Mutating an antibody Fv against an immunity protein 63 domain-containing protein

The target, an immunity protein 63 domain-containing protein from Oscillospiraceae (possibly just one domain of it): MGVFLEELKILIDSGGILMDKKEKIKNLIIENTSFLKEVGYDNFIEKSDVWDYTLSYISSNRDHAIEFEVDYRDLDVFVLVTVLEDGKLPSGYYMNKGKQVRTHLEKLFESGKIMDEEWTRIIDIRKEQKDKNERKIIALMNEYSTILKKNINNIQKLCSNEE

The starting Fv, numbered sequentially along each chain: VH: EVKLEESGGGLVQPGGSMKLSCVASRFTSNNFTMNWVRQSPEKGLEWVAQISHKIRSGATHYAESVKGRFTISRDDSKSSVYLQMNNLRAEDTGIYYCTGKSNTNWGQGTLVTVSA VL: DIVMTQAAPSVPVTPGESVSISCRSSKSLLALEDGDFLYWFLQRPGQSPQLLIYRATERFSGVPDRFSGSGSGTAFTLRISRVEAEDVGVYYCMQDVEPPYTFGAGTKLELK

All structures and binding effects here are computed, not measured, and may be mistaken.

Problem 1. Heavy N30 grazes target D52, while light D34 lies against target K21 and forms a salt bridge with it. What does heavy N30T + light D34E do?

Solution. The variant underperforms in silico, and its pose is too uncertain to read contacts from. Glutamate keeps the charge, but its extra length may misalign the salt bridge. The parent sequence, meaning the best design so far, stays the same until a variant beats it.

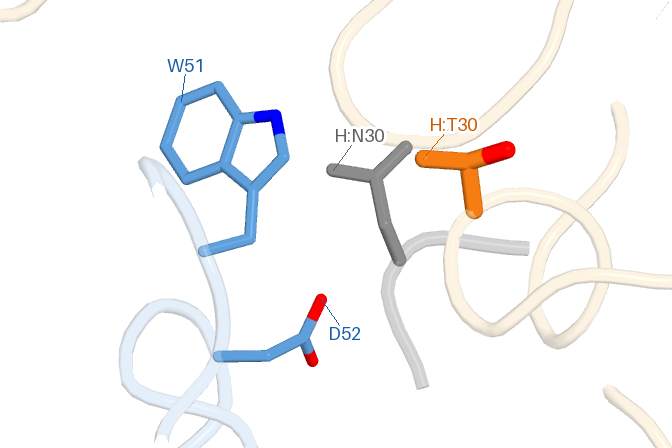
Heavy N30T near target W51 and D52, with the old side chain gray, the new one orange and target residues blue. The close-ups each come from a single predicted structure, whose polar contacts are dashed; some don't hold up in repeat predictions, and the text doesn't count them.

Problem 2. Heavy S29 hydrogen-bonds to target D52, which heavy N30 also brushes. How does heavy S29N + heavy N30E fare?

Solution. Predicted affinity is lower, and no reliable pose emerges. Asparagine may be too long to reproduce the serine's bond, and glutamate could be repelled by target D52.

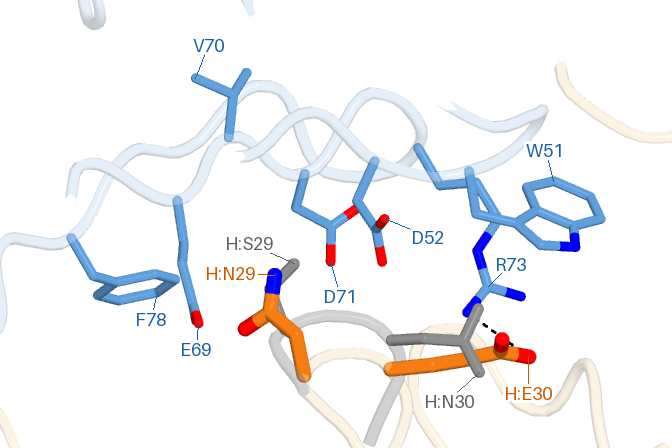
Heavy S29N + heavy N30E near target W51, D52, E69 and D71.

Problem 3. Heavy F32 rests against target H104, and light R55 against target W51. What follows from heavy F32L + light R55P?

Solution. This pair underperforms in silico, with no trustworthy structure. Flat rings and arginine side chains both stack well on aromatic residues, so either mutation could weaken the packing. Proline may also distort light CDR2.

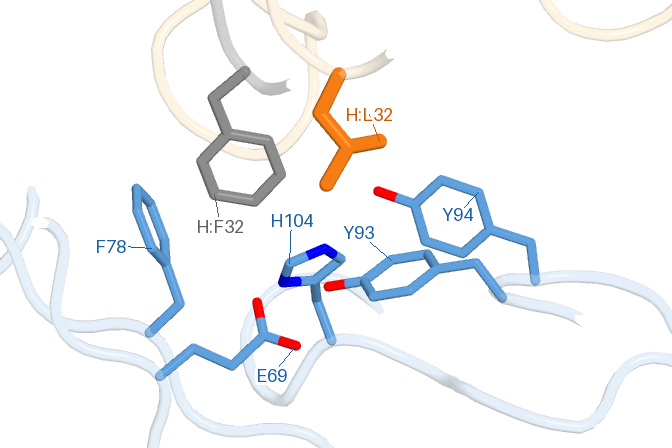
Heavy F32L with target F78, Y93, Y94 and H104.

Problem 4. Light E33 touches target K21. Light D96 holds target R73 through a salt bridge and a backbone hydrogen bond. What is the effect of light E33R + light D96S?

Solution. Predicted affinity is lower than the parent's, and the binding mode is unresolved. Both mutations remove a negative charge beside a positive target residue, and the new arginine might repel target K21.

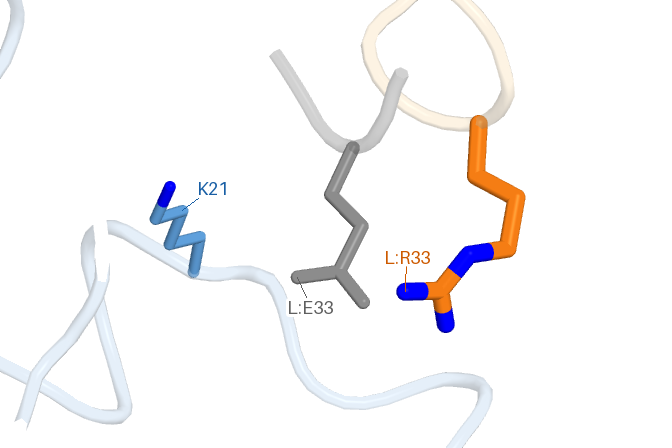
Light E33R beside target K21, overlaid on the parent's pose.

Problem 5. Heavy H53 only skims target H104, and light D96 pairs with target R73. How does heavy H53Q + light D96S compare with the parent sequence?

Solution. It underperforms in silico and cannot be placed reliably. Serine cannot form a salt bridge, and its presence in two weaker variants suggests that the charge matters, although the histidine change may contribute.

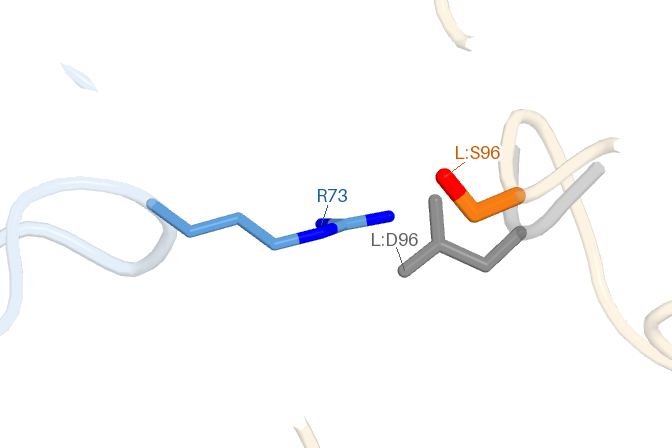
Light D96S beside target R73, overlaid on the parent's pose.

Problem 6. Light F60 lies against target V50, and light D96 is the charged partner of target R73. What happens with light F60Y + light D96T?

Solution. The variant has lower predicted affinity and an uncertain pose. Tyrosine preserves the ring that meets target V50, so the likelier cost is threonine's lack of charge.

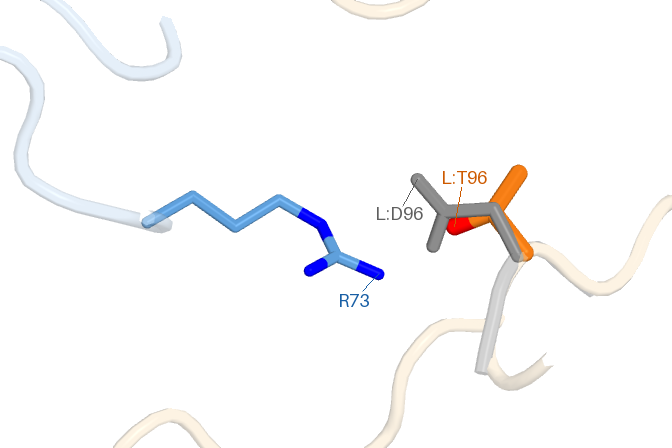
Light D96T beside target R73, overlaid on the parent's pose.

Problem 7. Heavy S29 bonds to target D52. Heavy R56 forms salt bridges with target D71, D74 and D76 and leans on target F78, while heavy G58 has no lasting contact. What does heavy S29F + heavy R56L + heavy G58Y do?

Solution. The combination underperforms in silico, leaving no dependable contacts to inspect. Leucine cannot balance the aspartate cluster, and phenylalanine cannot replace the serine's hydrogen bond. Either loss could explain the result, as could the bulk replacing glycine.

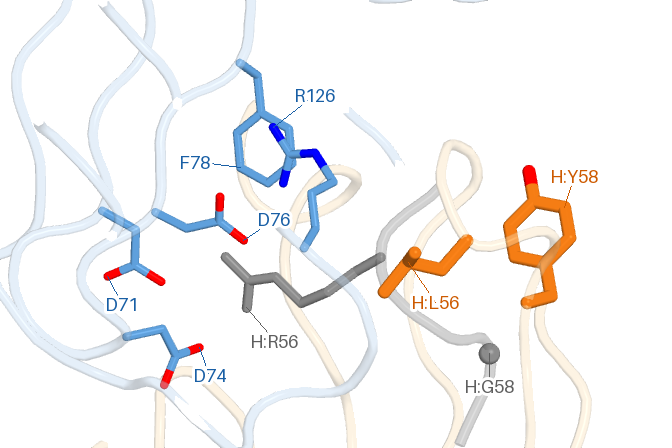
Heavy R56L + heavy G58Y near target D71, D74, D76 and F78.

Problem 8. Heavy T28 lightly contacts target E69 and Y93, next to the bond between heavy S29 and target D52. How does heavy T28N + heavy S29T fare?

Solution. Predicted affinity is lower, with the pose in doubt. Threonine retains a hydroxyl, but its added methyl may crowd the site. The asparagine's share cannot be separated.

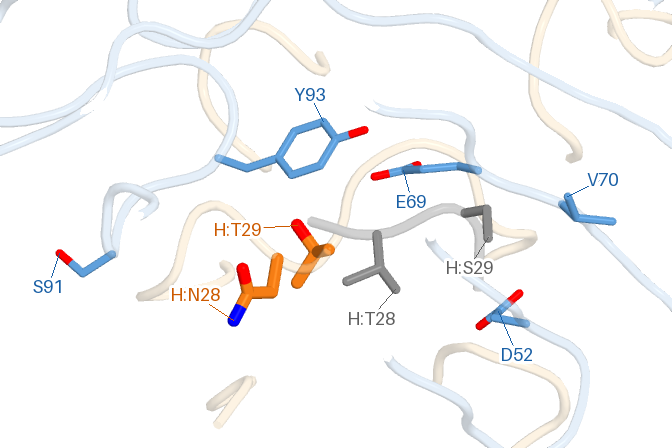
Heavy T28N + heavy S29T near target D52, E69 and Y93, overlaid on the parent's pose.

Problem 9. Heavy S29 and light D34 make polar contacts with target D52 and K21, respectively. What comes of heavy S29L + light D34F?

Solution. The mutant underperforms in silico and has no clear placement. Both new side chains are hydrophobic, so the charged target residues probably lose partners that added bulk cannot replace.

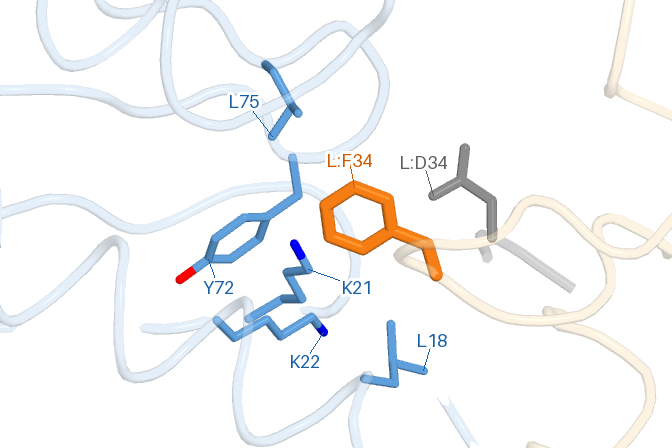
Light D34F near target L18, K21, K22 and Y72.

Problem 10. Light Y54, in the framework, and light F60 both press against target V50. What is predicted for light Y54E + light F60R?

Solution. Predicted affinity is lower, and the structure is unreliable. Valine offers only a nonpolar surface, which charged side chains probably cover less well than aromatic rings do.

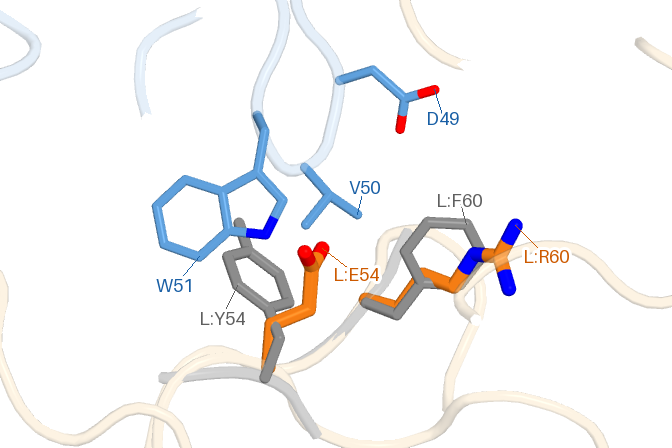
Light Y54E + light F60R near target D49, V50 and W51, overlaid on the parent's pose.

Problem 11. Heavy I55 sits against target F78 and H104, and light F60 against target V50. What does heavy I55F + light F60Y do?

Solution. This variant outperforms the parent in silico, and both mutations carry forward. Heavy F55 keeps the old contacts and also reaches target K107, light Y60 still covers target V50, and heavy R56 now packs against target D71. The broader ring at heavy 55 plausibly fills the site better, though neither mutation is tested alone. Light F60Y is evidently tolerated here, which adds to the suspicion on light D96T in trial 6.

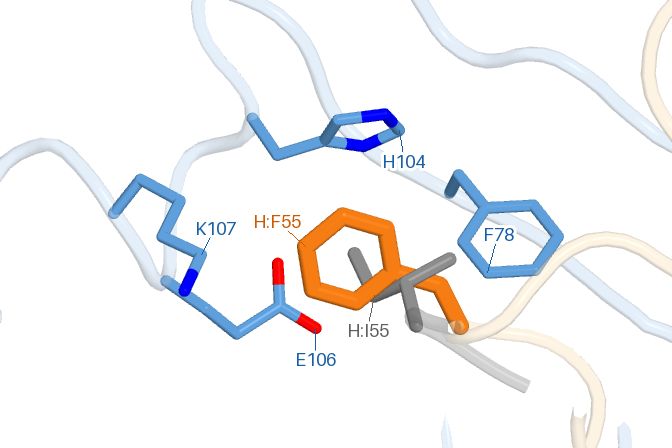
Heavy I55F with target F78, H104, E106 and K107.

Problem 12. Heavy F55 contacts target F78, H104 and K107. Light Y39 hydrogen-bonds to target W51, and light V97 grazes target R73. How does heavy F55L + light Y39R + light V97P fare?

Solution. Predicted affinity is far lower, and no credible pose remains. Leucine gives up aromatic surface, arginine may disrupt the bond to target W51, and proline may reshape the loop carrying light D96. Any of these could contribute.

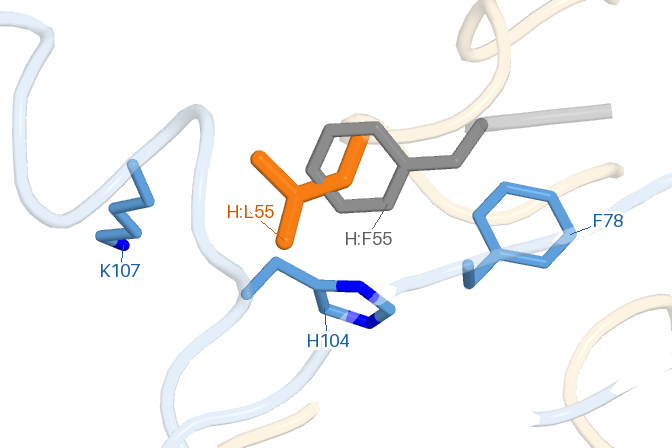
Heavy F55L with target F78, H104 and K107.

Problem 13. Heavy CDR1 has several faint contacts: heavy R26 with target S91, heavy T28 with target Y93, and heavy N30 with target D49 and D52. What follows from heavy R26I + heavy T28P + heavy N30T?

Solution. Predicted affinity is higher, and all three join the parent sequence. Heavy T30 settles against target D52, heavy I26 still only brushes target S91, and heavy P28 has no stable contact. In the framework, heavy D76 gains contact with target Y94. Proline may stiffen the loop while threonine improves the fit, but the credit belongs to the set. Since heavy N30T is accommodated here, light D34E looks the likelier liability in trial 1.

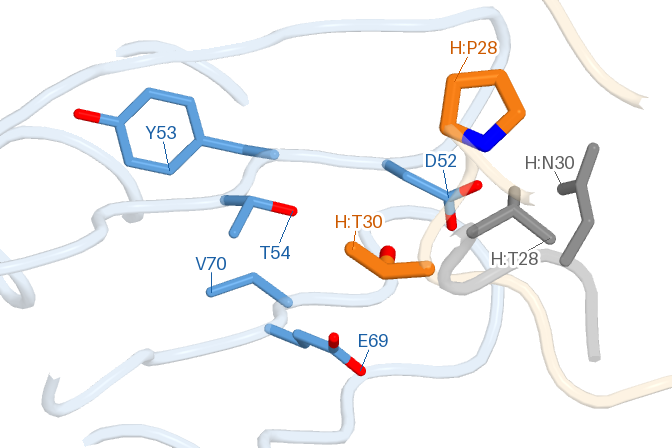
Heavy T28P + heavy N30T near target D52, E69 and V70, with the earlier binder overlaid on the variant's pose.

Problem 14. Heavy K54 lies close to target K107, and heavy S57 has no persistent target contact. What is the effect of heavy K54E + heavy S57D?

Solution. The pair outperforms the parent in silico by a wide margin and is kept. Heavy E54 forms a salt bridge with target K107, while heavy D57 remains out of steady contact. Heavy F32 gains packing against target V70, D71 and D76, although heavy R56 loses its bridge to target D74. Turning repulsion between lysines into attraction is the likeliest cause, but an indirect effect of heavy D57 is possible.

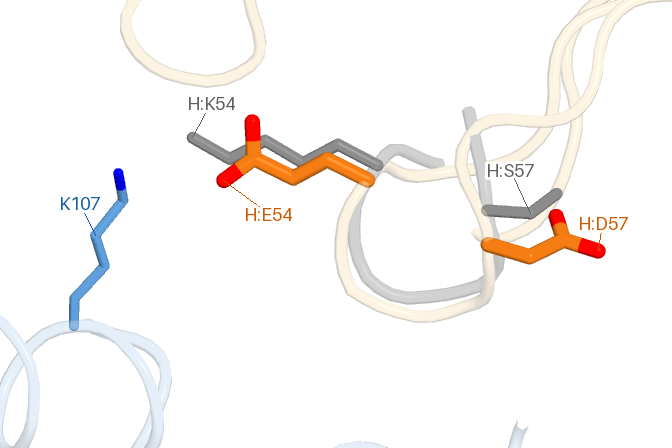
Heavy K54E + heavy S57D with target K107.

Problem 15. Heavy F27 rests on target Y93, light F37 on target W51 and R73, and light D96 forms a salt bridge with target R73. What does heavy F27Y + light F37W + light D96F do?

Solution. It underperforms heavily in silico, and its contacts cannot be assigned. Losing the charge at light 96 again is a plausible cause, and the larger tryptophan may also crowd target W51 and R73.

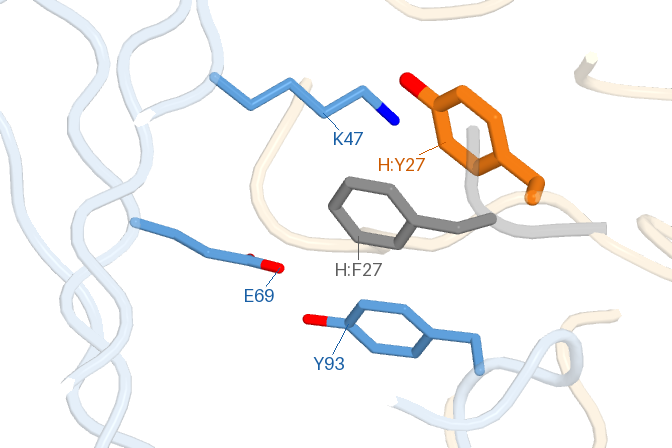
Heavy F27Y near target K47, E69 and Y93, overlaid on the parent's pose.

Problem 16. Heavy F32 nestles among target E69, V70, D71, D76 and F78. Heavy F55 contacts target F78, H104, E106 and K107, with a backbone hydrogen bond to target R126. Light Y39 hydrogen-bonds to target W51 and R73. How does heavy F32W + heavy F55Y + light Y39F compare?

Solution. Predicted affinity is much lower. Heavy W32 merely grazes target D52, heavy Y55 loses target K107 and R126, and light F39 touches target W51 without hydrogen bonding. Heavy E54 loses its bridge to target K107. Heavy R56 regains target D74, while heavy K101 trades that partner for target D52. Tryptophan may be too large for its site, and the lost polar contacts probably add to the cost.

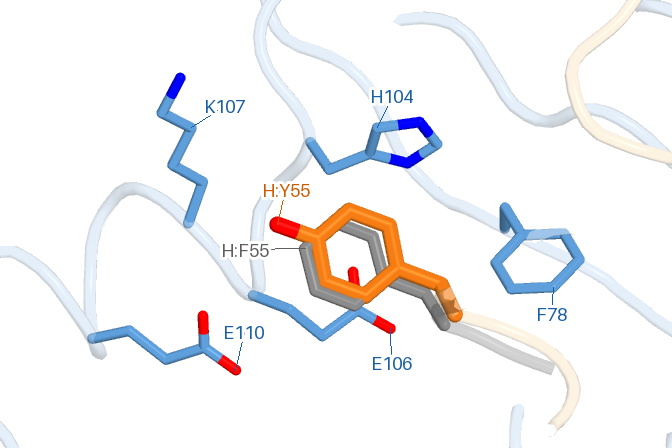
Heavy F55Y with target F78, H104, E106 and K107.

Problem 17. Heavy F55 spans target F78, H104, E106 and K107 and bonds to target R126. Light D34 bridges to target K21 and touches target W51, and light Y54 covers target V50. What happens with heavy F55L + light D34I + light Y54H?

Solution. The variant underperforms in silico. Heavy L55 retains only target F78 and H104, light I34 keeps target W51 but loses K21, and light H54 still meets target V50. Heavy T30 gains hydrogen bonds to target E69 and Y93, while heavy N31 loses target Y93 and heavy F32 loses target E69 and V70. The reduced packing and missing salt bridge probably outweigh the new bonds.

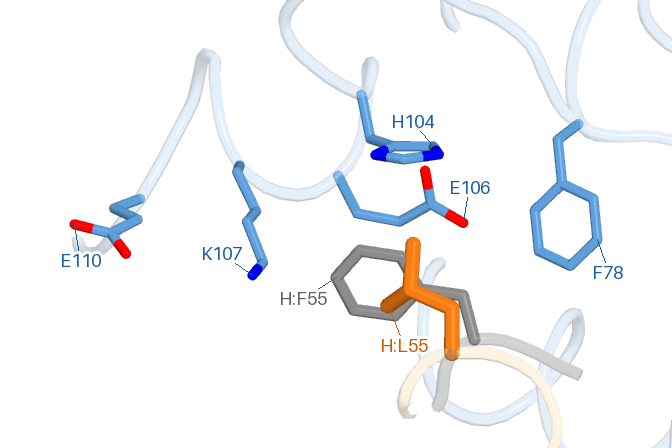
Heavy F55L with target F78, H104, E106 and K107.

The best design overall comes from trial 14 and far outperforms the start in silico, with a confidently modelled interface. It carries heavy R26I + T28P + N30T + K54E + I55F + S57D and light F60Y.

Its sequence: VH: EVKLEESGGGLVQPGGSMKLSCVASIFPSTNFTMNWVRQSPEKGLEWVAQISHEFRDGATHYAESVKGRFTISRDDSKSSVYLQMNNLRAEDTGIYYCTGKSNTNWGQGTLVTVSA VL: DIVMTQAAPSVPVTPGESVSISCRSSKSLLALEDGDFLYWFLQRPGQSPQLLIYRATERYSGVPDRFSGSGSGTAFTLRISRVEAEDVGVYYCMQDVEPPYTFGAGTKLELK

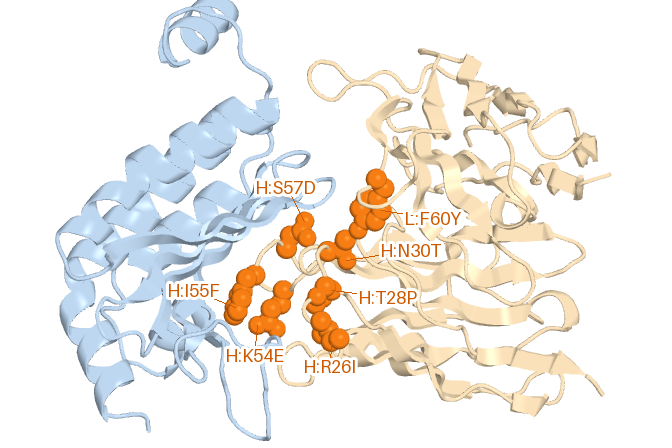
The final complex, with the target pale blue, the binder pale orange and side chains that differ from the start as orange spheres.

For this target, the predictions favor complementary charges: glutamate at heavy 54 for target K107, aspartates at light 34 and 96 for target K21 and R73, and positive side chains at heavy 56 and 101 for the cluster of target D71, D74 and D76.

They also favor well-fitted aromatic rings. Phenylalanine suits heavy 32 and 55 around target F78, and heavy 27 against target Y93. Light F37 and the hydrogen-bonding light Y39 meet target W51 and R73, while light Y54 and Y60 cover target V50. Near target D52, the preference is for small polar residues, serine at heavy 29 and threonine at heavy 30.

The predictions argue against lysine facing target K107, removing the charge at light 96, replacing light D34, enlarging heavy S29, resizing the phenylalanines at heavy 32 and 55, and surrounding target V50 with charges. Every trial combines mutations, so these preferences for single positions remain inferences.